Minibinder design against Nonlabens PhnA

The target was the alkylphosphonate utilization operon protein PhnA from Nonlabens, or possibly one domain of it. The site lay across helices and neighboring loops, mixing aromatic and other nonpolar side chains with acidic ones. All structures and binding outcomes described here were computed, not measured.

Target sequence: MVQFEVENTGFDQFENEVILCSNCEEQINEVVPVDENHWRLLNDSIWHPVIAIQVLSYRLLHQFNQFSWTRDLIEMMYMEDEVKNWADSALIKTPQIVHKDCNGNLLKKGDSVVLIKDLDVKGTSFVAKRGTAVHNINLDHENENHIEGRVNSQYIVILTQYVKKTK

Starting minibinder, 85 residues: VSKKLRRVMRSFLRVLKHLSPADRIRLLRRFFKFFKKKAGIEEDDEESEELEELFISLAMKAKSDSEYMKAFYKIMKKLGIDVDQ

The two are predicted to dock like this:
């Protein structure tokens, strides 16, 4: 059994430390593969009386969205408004967002793309020219239309419709 | 009642039965608010206050899973949530 901290930045009125099994922590931290059957315990933990366990359960349902049943539990979950605000404050983006280039090809973190048109970089006089390669892209996990990358030492937000994934 | 809602009620019951009486009351109030949300009833609806106390009274007297489920269904019906007979 290990002590686990549920992040509460800006919500320090809430006790945020919980006790987890080592396997739970290792799966949360992606040290070992995620076992779907193990996480069926979330069906019950969403009703746990300890607030920190409710918040952790909510966040884990979002983290493990590859399982078909987690969205249903999120929709059926109830928390008081203040608790819900804490739960949302460090919620990592929904993994359901998919980024696609101008041709519908899937984009992943670390991919390379090429610009299909000139892009003005807001707040600068810099123009990223058509045909410029952008390597090691990052995805905006809150916006399916946005990726991020560096062009000529400038870190910019790029619309996915203006890029083409390179081979 | 939907399959998803029945599973939620069974899960809730598994947790509820292991709690102290004070924690049971707190959890029952939370679950009543869940039912209100499912029914589309506003949080400040005064008529639901009597239903909340009825729900807690029935659930705290329940001695079996069957009696808990009857209390859940009774409250759902009074709130206008779809239930099968």
């Amino acid at each position: 059994m290990v002590q686990f901290e549920v992040e509460n930045t800006g919500f320090d009125q809430f006790e945020n430390e919980v006790i987890l099994c080592s396997n739970c922590e290792e799966q949360i931290n992606e040290v070992v593969p995620v076992d779907e059957n193990h996480w069926r315990l979330l069906n019950d933990s969403i009703w746990h009386p300890v607030i920190a366990i409710q918040v952790l359960s909510y966040r884990l349902l979002h983290q493990f969205n590859q399982f078909s049943w987690t969205r249903d539990l999120i929709e059926m979950m109830y928390m008081e408004d203040e608790v819900k605000n804490w739960a949302d404050s460090a919620l990592i983006k929904t993994p359901q967002i998919v980024h696609k280039d101008c041709n519908g090809n899937l984009l992943k973190k670390g991919d390379s793309v090429v610009l299909i048109k000139d892009l003005d970089v807001k707040g600068t006089s810099f123009v990223a020219k058509r045909g410029t390669a952008v390597h090691n892209i990052n995805l905006d996990h809150e916006n399916e239309n946005h990726i991020e990358g560096r062009v000529n030492s400038q870190y910019i937000v790029i619309l996915t419709q203006y890029v083409k994934k390179t081979k | 009642v939907s399959k998803k809602l029945r599973r939620v009620m069974r899960s809730f019951l598994r947790v509820l039965k292991h709690l102290s009486p004070a924690d049971r009351i707190r959890l029952l109030r939370r679950f009543f608010k869940f039912f209100k949300k499912k029914a589309g009833i506003e949080e400040d609806d005064e008529e639901s206050e009597e239903l909340e106390e009825l729900f807690i009274s029935l659930a705290m007297k329940a001695k079996s899973d069957s009696e808990y489920m009857k209390a859940f269904y009774k409250i759902m019906k009074k709130l206008g949530i779809d239930v099968d007979q």

At the start, binder V8, F12 and V15 in helix 1 and L27, R30, F31 and F34 in helix 2 surrounded target W47. Binder K4, R14 and K33 formed salt bridges with target D72, D44 and E80, respectively. Each candidate was made by swapping residues in the parent sequence, the best design up to that point.

The first candidate, F34V in helix 2, was predicted to bind better than the starting design. The phenylalanine had rested against target W47, M76 and Y78, whereas the valine met Y78, M79 and E80 in a shifted pose. Binder V8 reached target Y78, binder S11 moved its hydrogen bond from target D44 to W47, and binder K4 lost its salt bridge. The smaller side chain may have let the helices settle differently. F34V was carried forward.

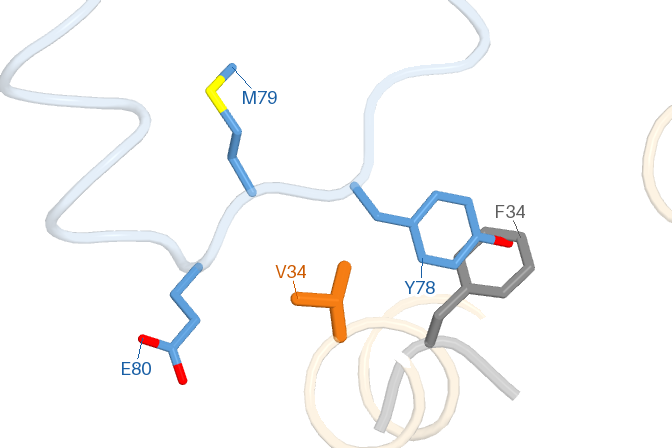
Binder swap F34V beside target Y78, M79 and E80, with the old side chain gray, the new one orange and target residues blue. In every panel, a dashed line is a polar contact in that particular model; the text goes by what most predictions agree on, which may be fewer bonds.

Carrying V34I, the modelled complex appeared far less stable than with the parent sequence. Valine had fitted against target Y78, M79 and E80, but the isoleucine variant could not be placed reliably. Isoleucine is also beta-branched and only one carbon larger, which suggested little spare room here.

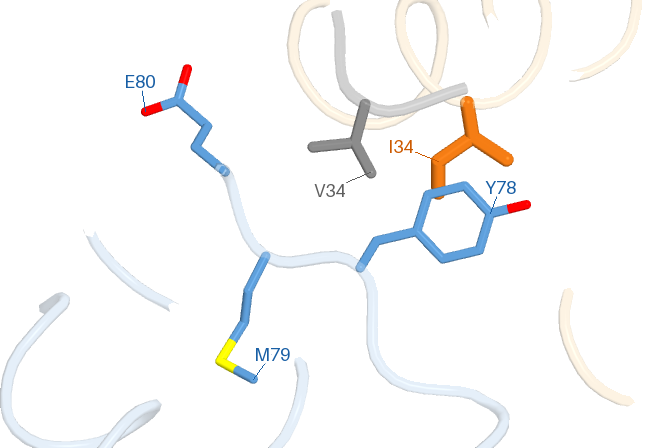
Binder swap V34I near target Y78, M79 and E80.

For S11F in helix 1, predicted affinity declined sharply from the parent sequence. The serine had hydrogen-bonded to target W47 and touched M76, and its replacement left no dependable binding arrangement. Phenylalanine lacks the hydroxyl, and its ring probably crowded a closely packed spot.

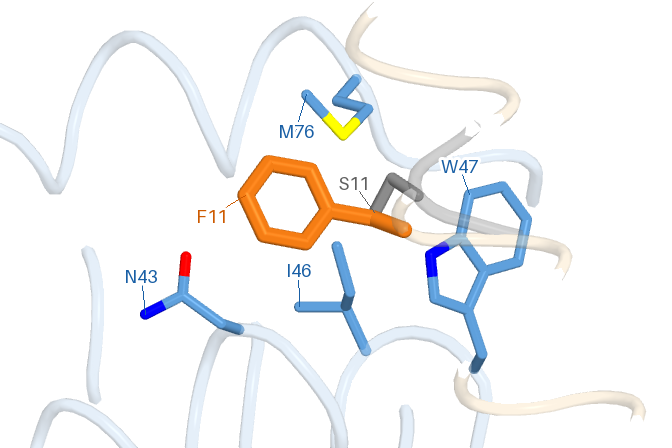
Binder swap S11F with target N43, I46, W47 and M76.

In the calculations, K4A, F12W, V15K and F31Y together appeared to compromise binding severely. Binder F12, V15 and F31 had all lain against target W47, while K4 only grazed target E75. No convincing complex emerged. Larger rings and a new charge may have disrupted the nonpolar enclosure of the tryptophan, though no single swap could be blamed.

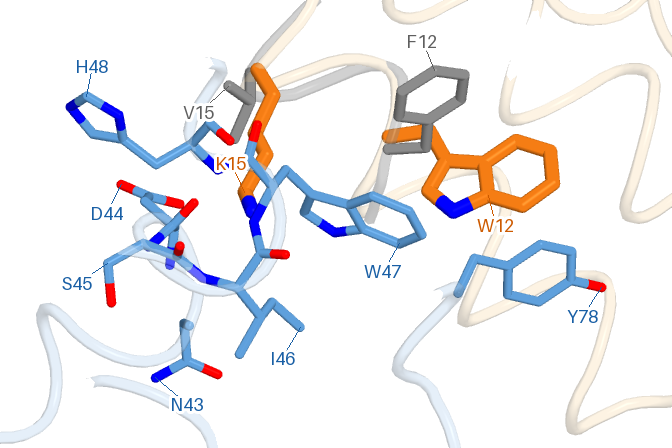
Binder swaps V15K and F12W near target D44, W47 and Y78.

F12Y in helix 1 was computed to be strongly unfavorable for binding. The tyrosine still met target W47, as the phenylalanine had, but binder F31 lost its contact with that residue. The added hydroxyl may have been hard to accommodate in a nonpolar cluster, although this modest change in contacts hardly explained so large a drop.

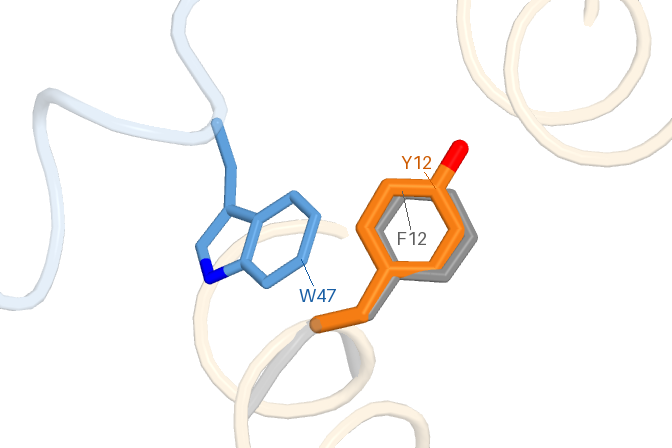
Binder swap F12Y beside target W47.

With V34L in place, predicted binding was much weaker than for the parent sequence. Leucine kept target Y78 but exchanged M79 and E80 for M76, partly recalling the original phenylalanine. The binder shifted, restoring its K4 salt bridge to target D72 and separating its V8 from target Y78. Valine had now outperformed three larger residues, suggesting that size mattered more than added hydrophobic surface.

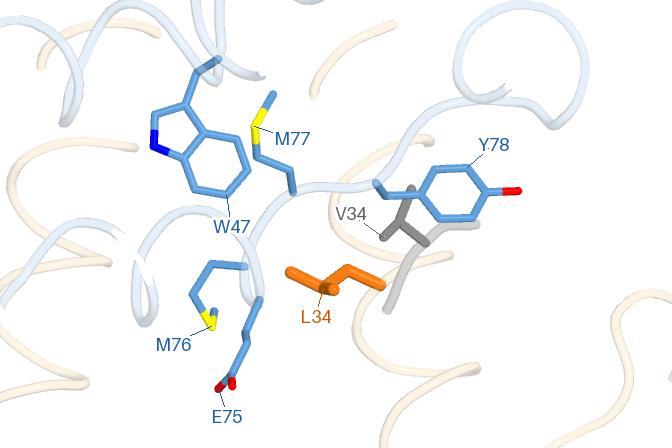
Binder swap V34L with target W47, M76 and Y78.

The K38Q candidate, altered further along helix 2, was predicted to bind worse than the parent sequence. The lysine had leaned on target Y78, and the glutamine met M76 instead as the pose moved. Binder K4 paired with target D72, but hydrogen bonds from binder S11 to target W47 and from binder R14 to the target N43 backbone disappeared. Removing a positive charge near an acidic surface may have been costly in this setting.

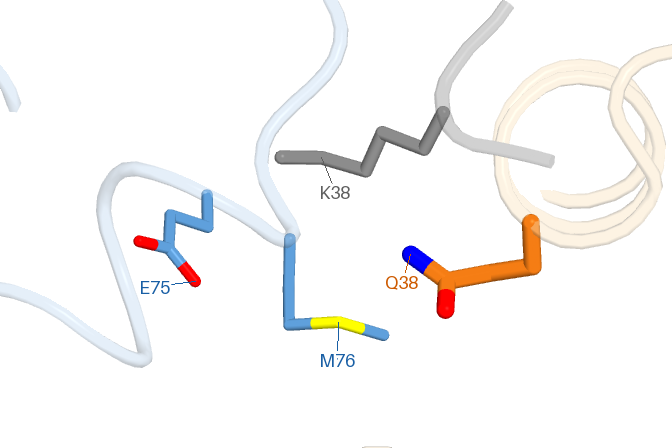
Binder swap K38Q near target E75 and M76.

Carrying L5V, F31G, F35H and K37R, the computed complex appeared far less stable than with the parent sequence. Binder F31 had contacted target W47 and Y78, F35 and marginally L5 had met Y78, and K37 had formed a salt bridge with target D81. The candidate found no well-defined position on the target. Glycine removes packing surface and tends to weaken helices, making it a plausible but unproven cause.

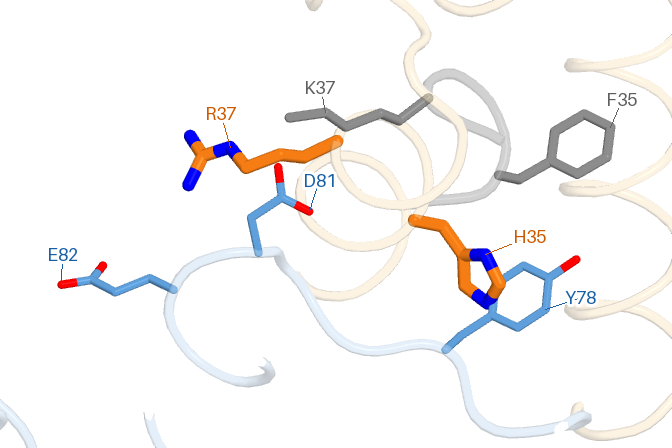
Binder swaps K37R and F35H with target Y78, D81 and E82.

For S11G, expected affinity fell far below that of the parent sequence. The serine's hydrogen bond to target W47 and contact with M76 gave way to faint contact with N43, D44 and W47 in a shifted pose. Together with S11F, this suggested a need for a small polar side chain, and glycine may also have loosened helix 1.

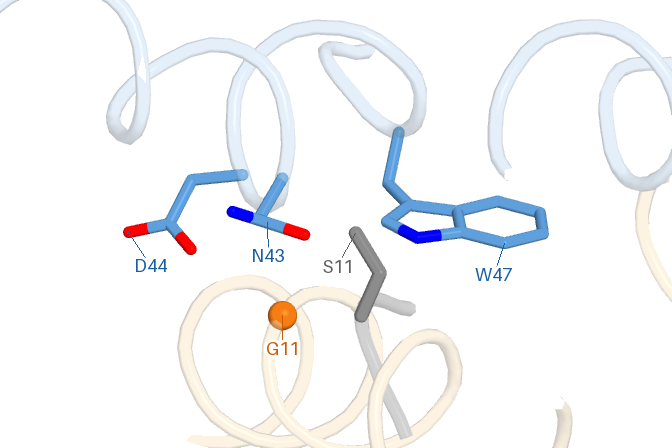
Binder swap S11G beside target N43, D44 and W47.

According to the models, L19A, D23E and F31M together compromised binding. Loop residue L19 and helix 2 residue D23 of the binder had both rested on target P49. Alanine made no lasting contact, and glutamate only brushed the proline. Methionine at 31 kept target W47 but lost Y78, and the binder moved. Uncovering the proline may have contributed, but the swaps were not tested separately.

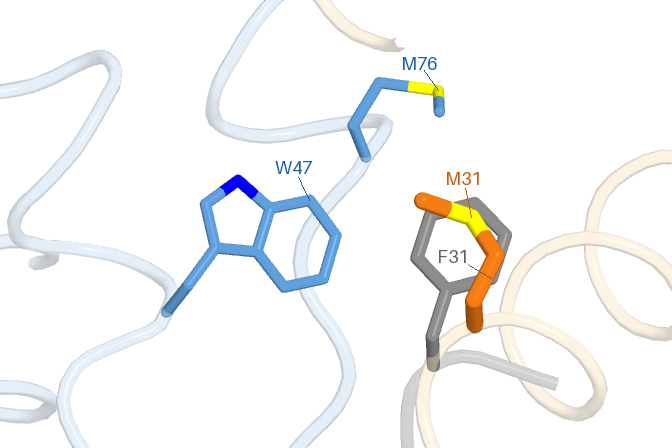
Binder swap F31M with target W47 and M76.

The combination of K4H, V8L and V34L was predicted to be highly unfavorable for binding. Binder V8 had nestled among target W47, M76 and Y78, V34 had met target Y78, M79 and E80, and K4 had been peripheral. No trustworthy pose remained. V34L had already done poorly alone, and extra bulk at position 8 may have added crowding.

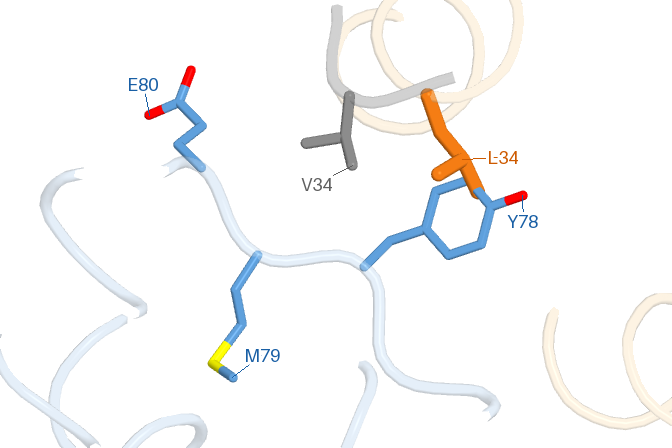
Binder swap V34L near target Y78, M79 and E80.

With V8L, R14K, V15F and L27F in place, modelled binding was far weaker than for the parent sequence, and the binder's placement was uncertain. Binder R14 had formed a salt bridge with target D44 and a hydrogen bond to the N43 backbone. Lysine keeps the charge but offers fewer hydrogen-bonding options. The other swaps enlarged side chains facing target W47 or P49, so overpacking was another possible cause.

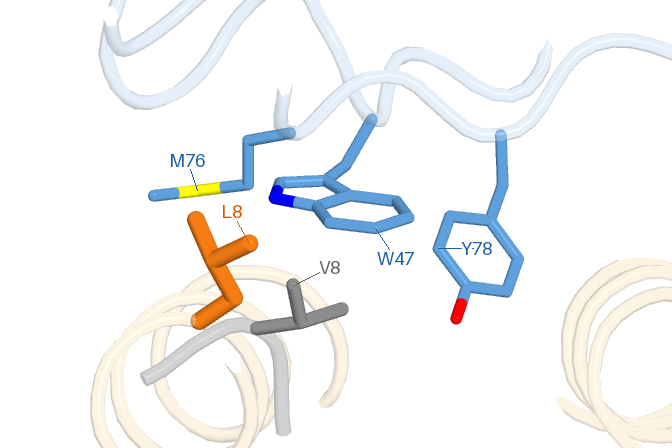
Binder swap V8L among target W47, M76 and Y78.

The candidate with D23N, R30Q, F31Y and K38R, all in helix 2, was predicted to bind much worse. Binder R30 had hydrogen-bonded to the backbone of target P49 and touched E80. Binder D23 had also met that proline, while F31 and K38 lay against target Y78. No reliable new contacts could be assigned. Losing arginine's reach or placing a hydroxyl near target W47 could each have mattered.

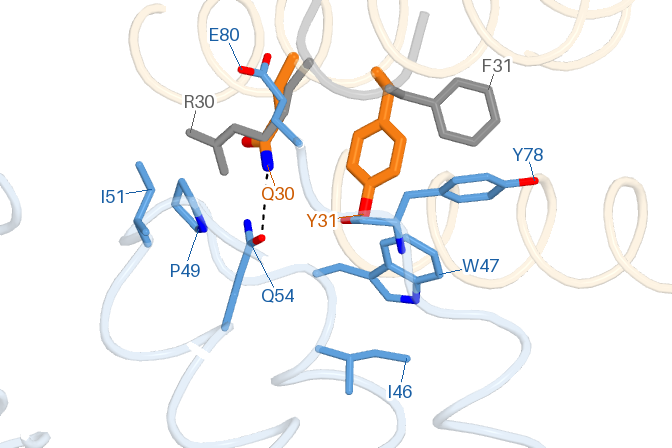
Binder swaps R30Q and F31Y with target W47, P49, Y78 and E80.

Carrying V8S, F31M, K37Q and K38Q, the predicted complex appeared more stable than with the parent sequence. Serine at 8 kept only target M76 of the valine's partners, and methionine at 31 kept target W47 while releasing Y78. Position 37 traded its salt bridge with target D81 for a hydrogen bond to the M77 backbone, and position 38 moved from target Y78 to M76. In the shifted pose, binder R30 gained hydrogen bonds to the backbone of target I46 and W47, while binder S11 lost its bond to W47.

K38Q had been unfavorable alone, and F31M had belonged to a losing set, so their effects may have depended on the surrounding residues. No individual swap could be credited, and all four entered the parent sequence.

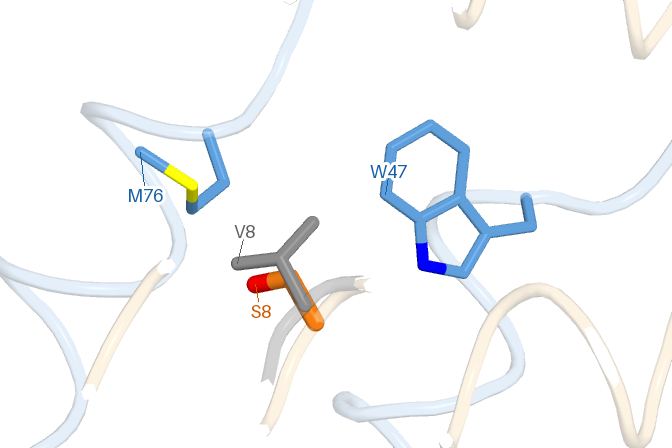
Binder swap V8S beside target W47 and M76.

For D23E, F35L and S57E, computed affinity improved over the new parent sequence. Binder position 23 only skimmed target P49 before and after, and neither position 35 in helix 2 nor 57 in helix 3 made persistent contact with the target. The contacts did not explain the gain. All three swaps were kept.

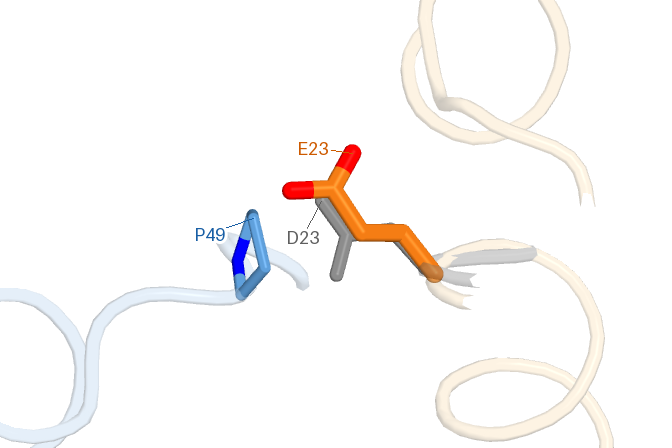
Binder swap D23E near target P49.

That candidate was the best overall, combining V8S, D23E, F31M, F34V, F35L, K37Q, K38Q and S57E. Its interface was modelled with confidence, and it was predicted to bind far better than the starting design.

Final sequence: VSKKLRRSMRSFLRVLKHLSPAERIRLLRRMFKVLKQQAGIEEDDEESEELEELFIELAMKAKSDSEYMKAFYKIMKKLGIDVDQ

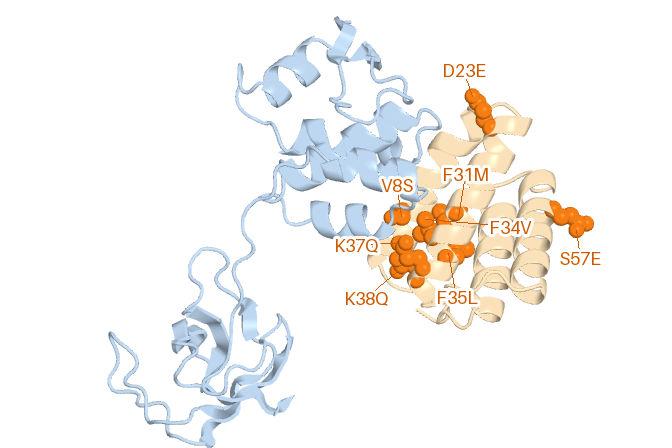
The whole final complex, with the target pale blue, the binder pale orange and side chains that differ from the start as orange spheres.

Overall, the predictions favored a nonpolar enclosure for target W47, built from binder F12, V15, L27, M31 and V34. Compact valine was preferred at 34, and phenylalanine over tyrosine at 12. Beside this core, binder L5, S8, V34 and Q38 covered target M76, binder L19 covered target P49, and binder K33 lay against target Y78. The favored polar contacts came from a small hydrogen-bonding side chain at binder position 11 and arginine at 14, both engaging target D44. Binder K4 paired with target E75, and the long arginine at binder position 30 reached the backbone of target I46, W47 and H48.

The predictions argued against larger side chains at binder position 34, glycine or phenylalanine at 11, and an added hydroxyl at 12. Less directly, because the swaps came in groups, they disfavored extra bulk at 8, 15 and 27, a charge at 15, glycine or tyrosine at 31, and replacing the arginines at 14 and 30. Glutamine at 38 was favored only in company with the swaps at 8, 31 and 37.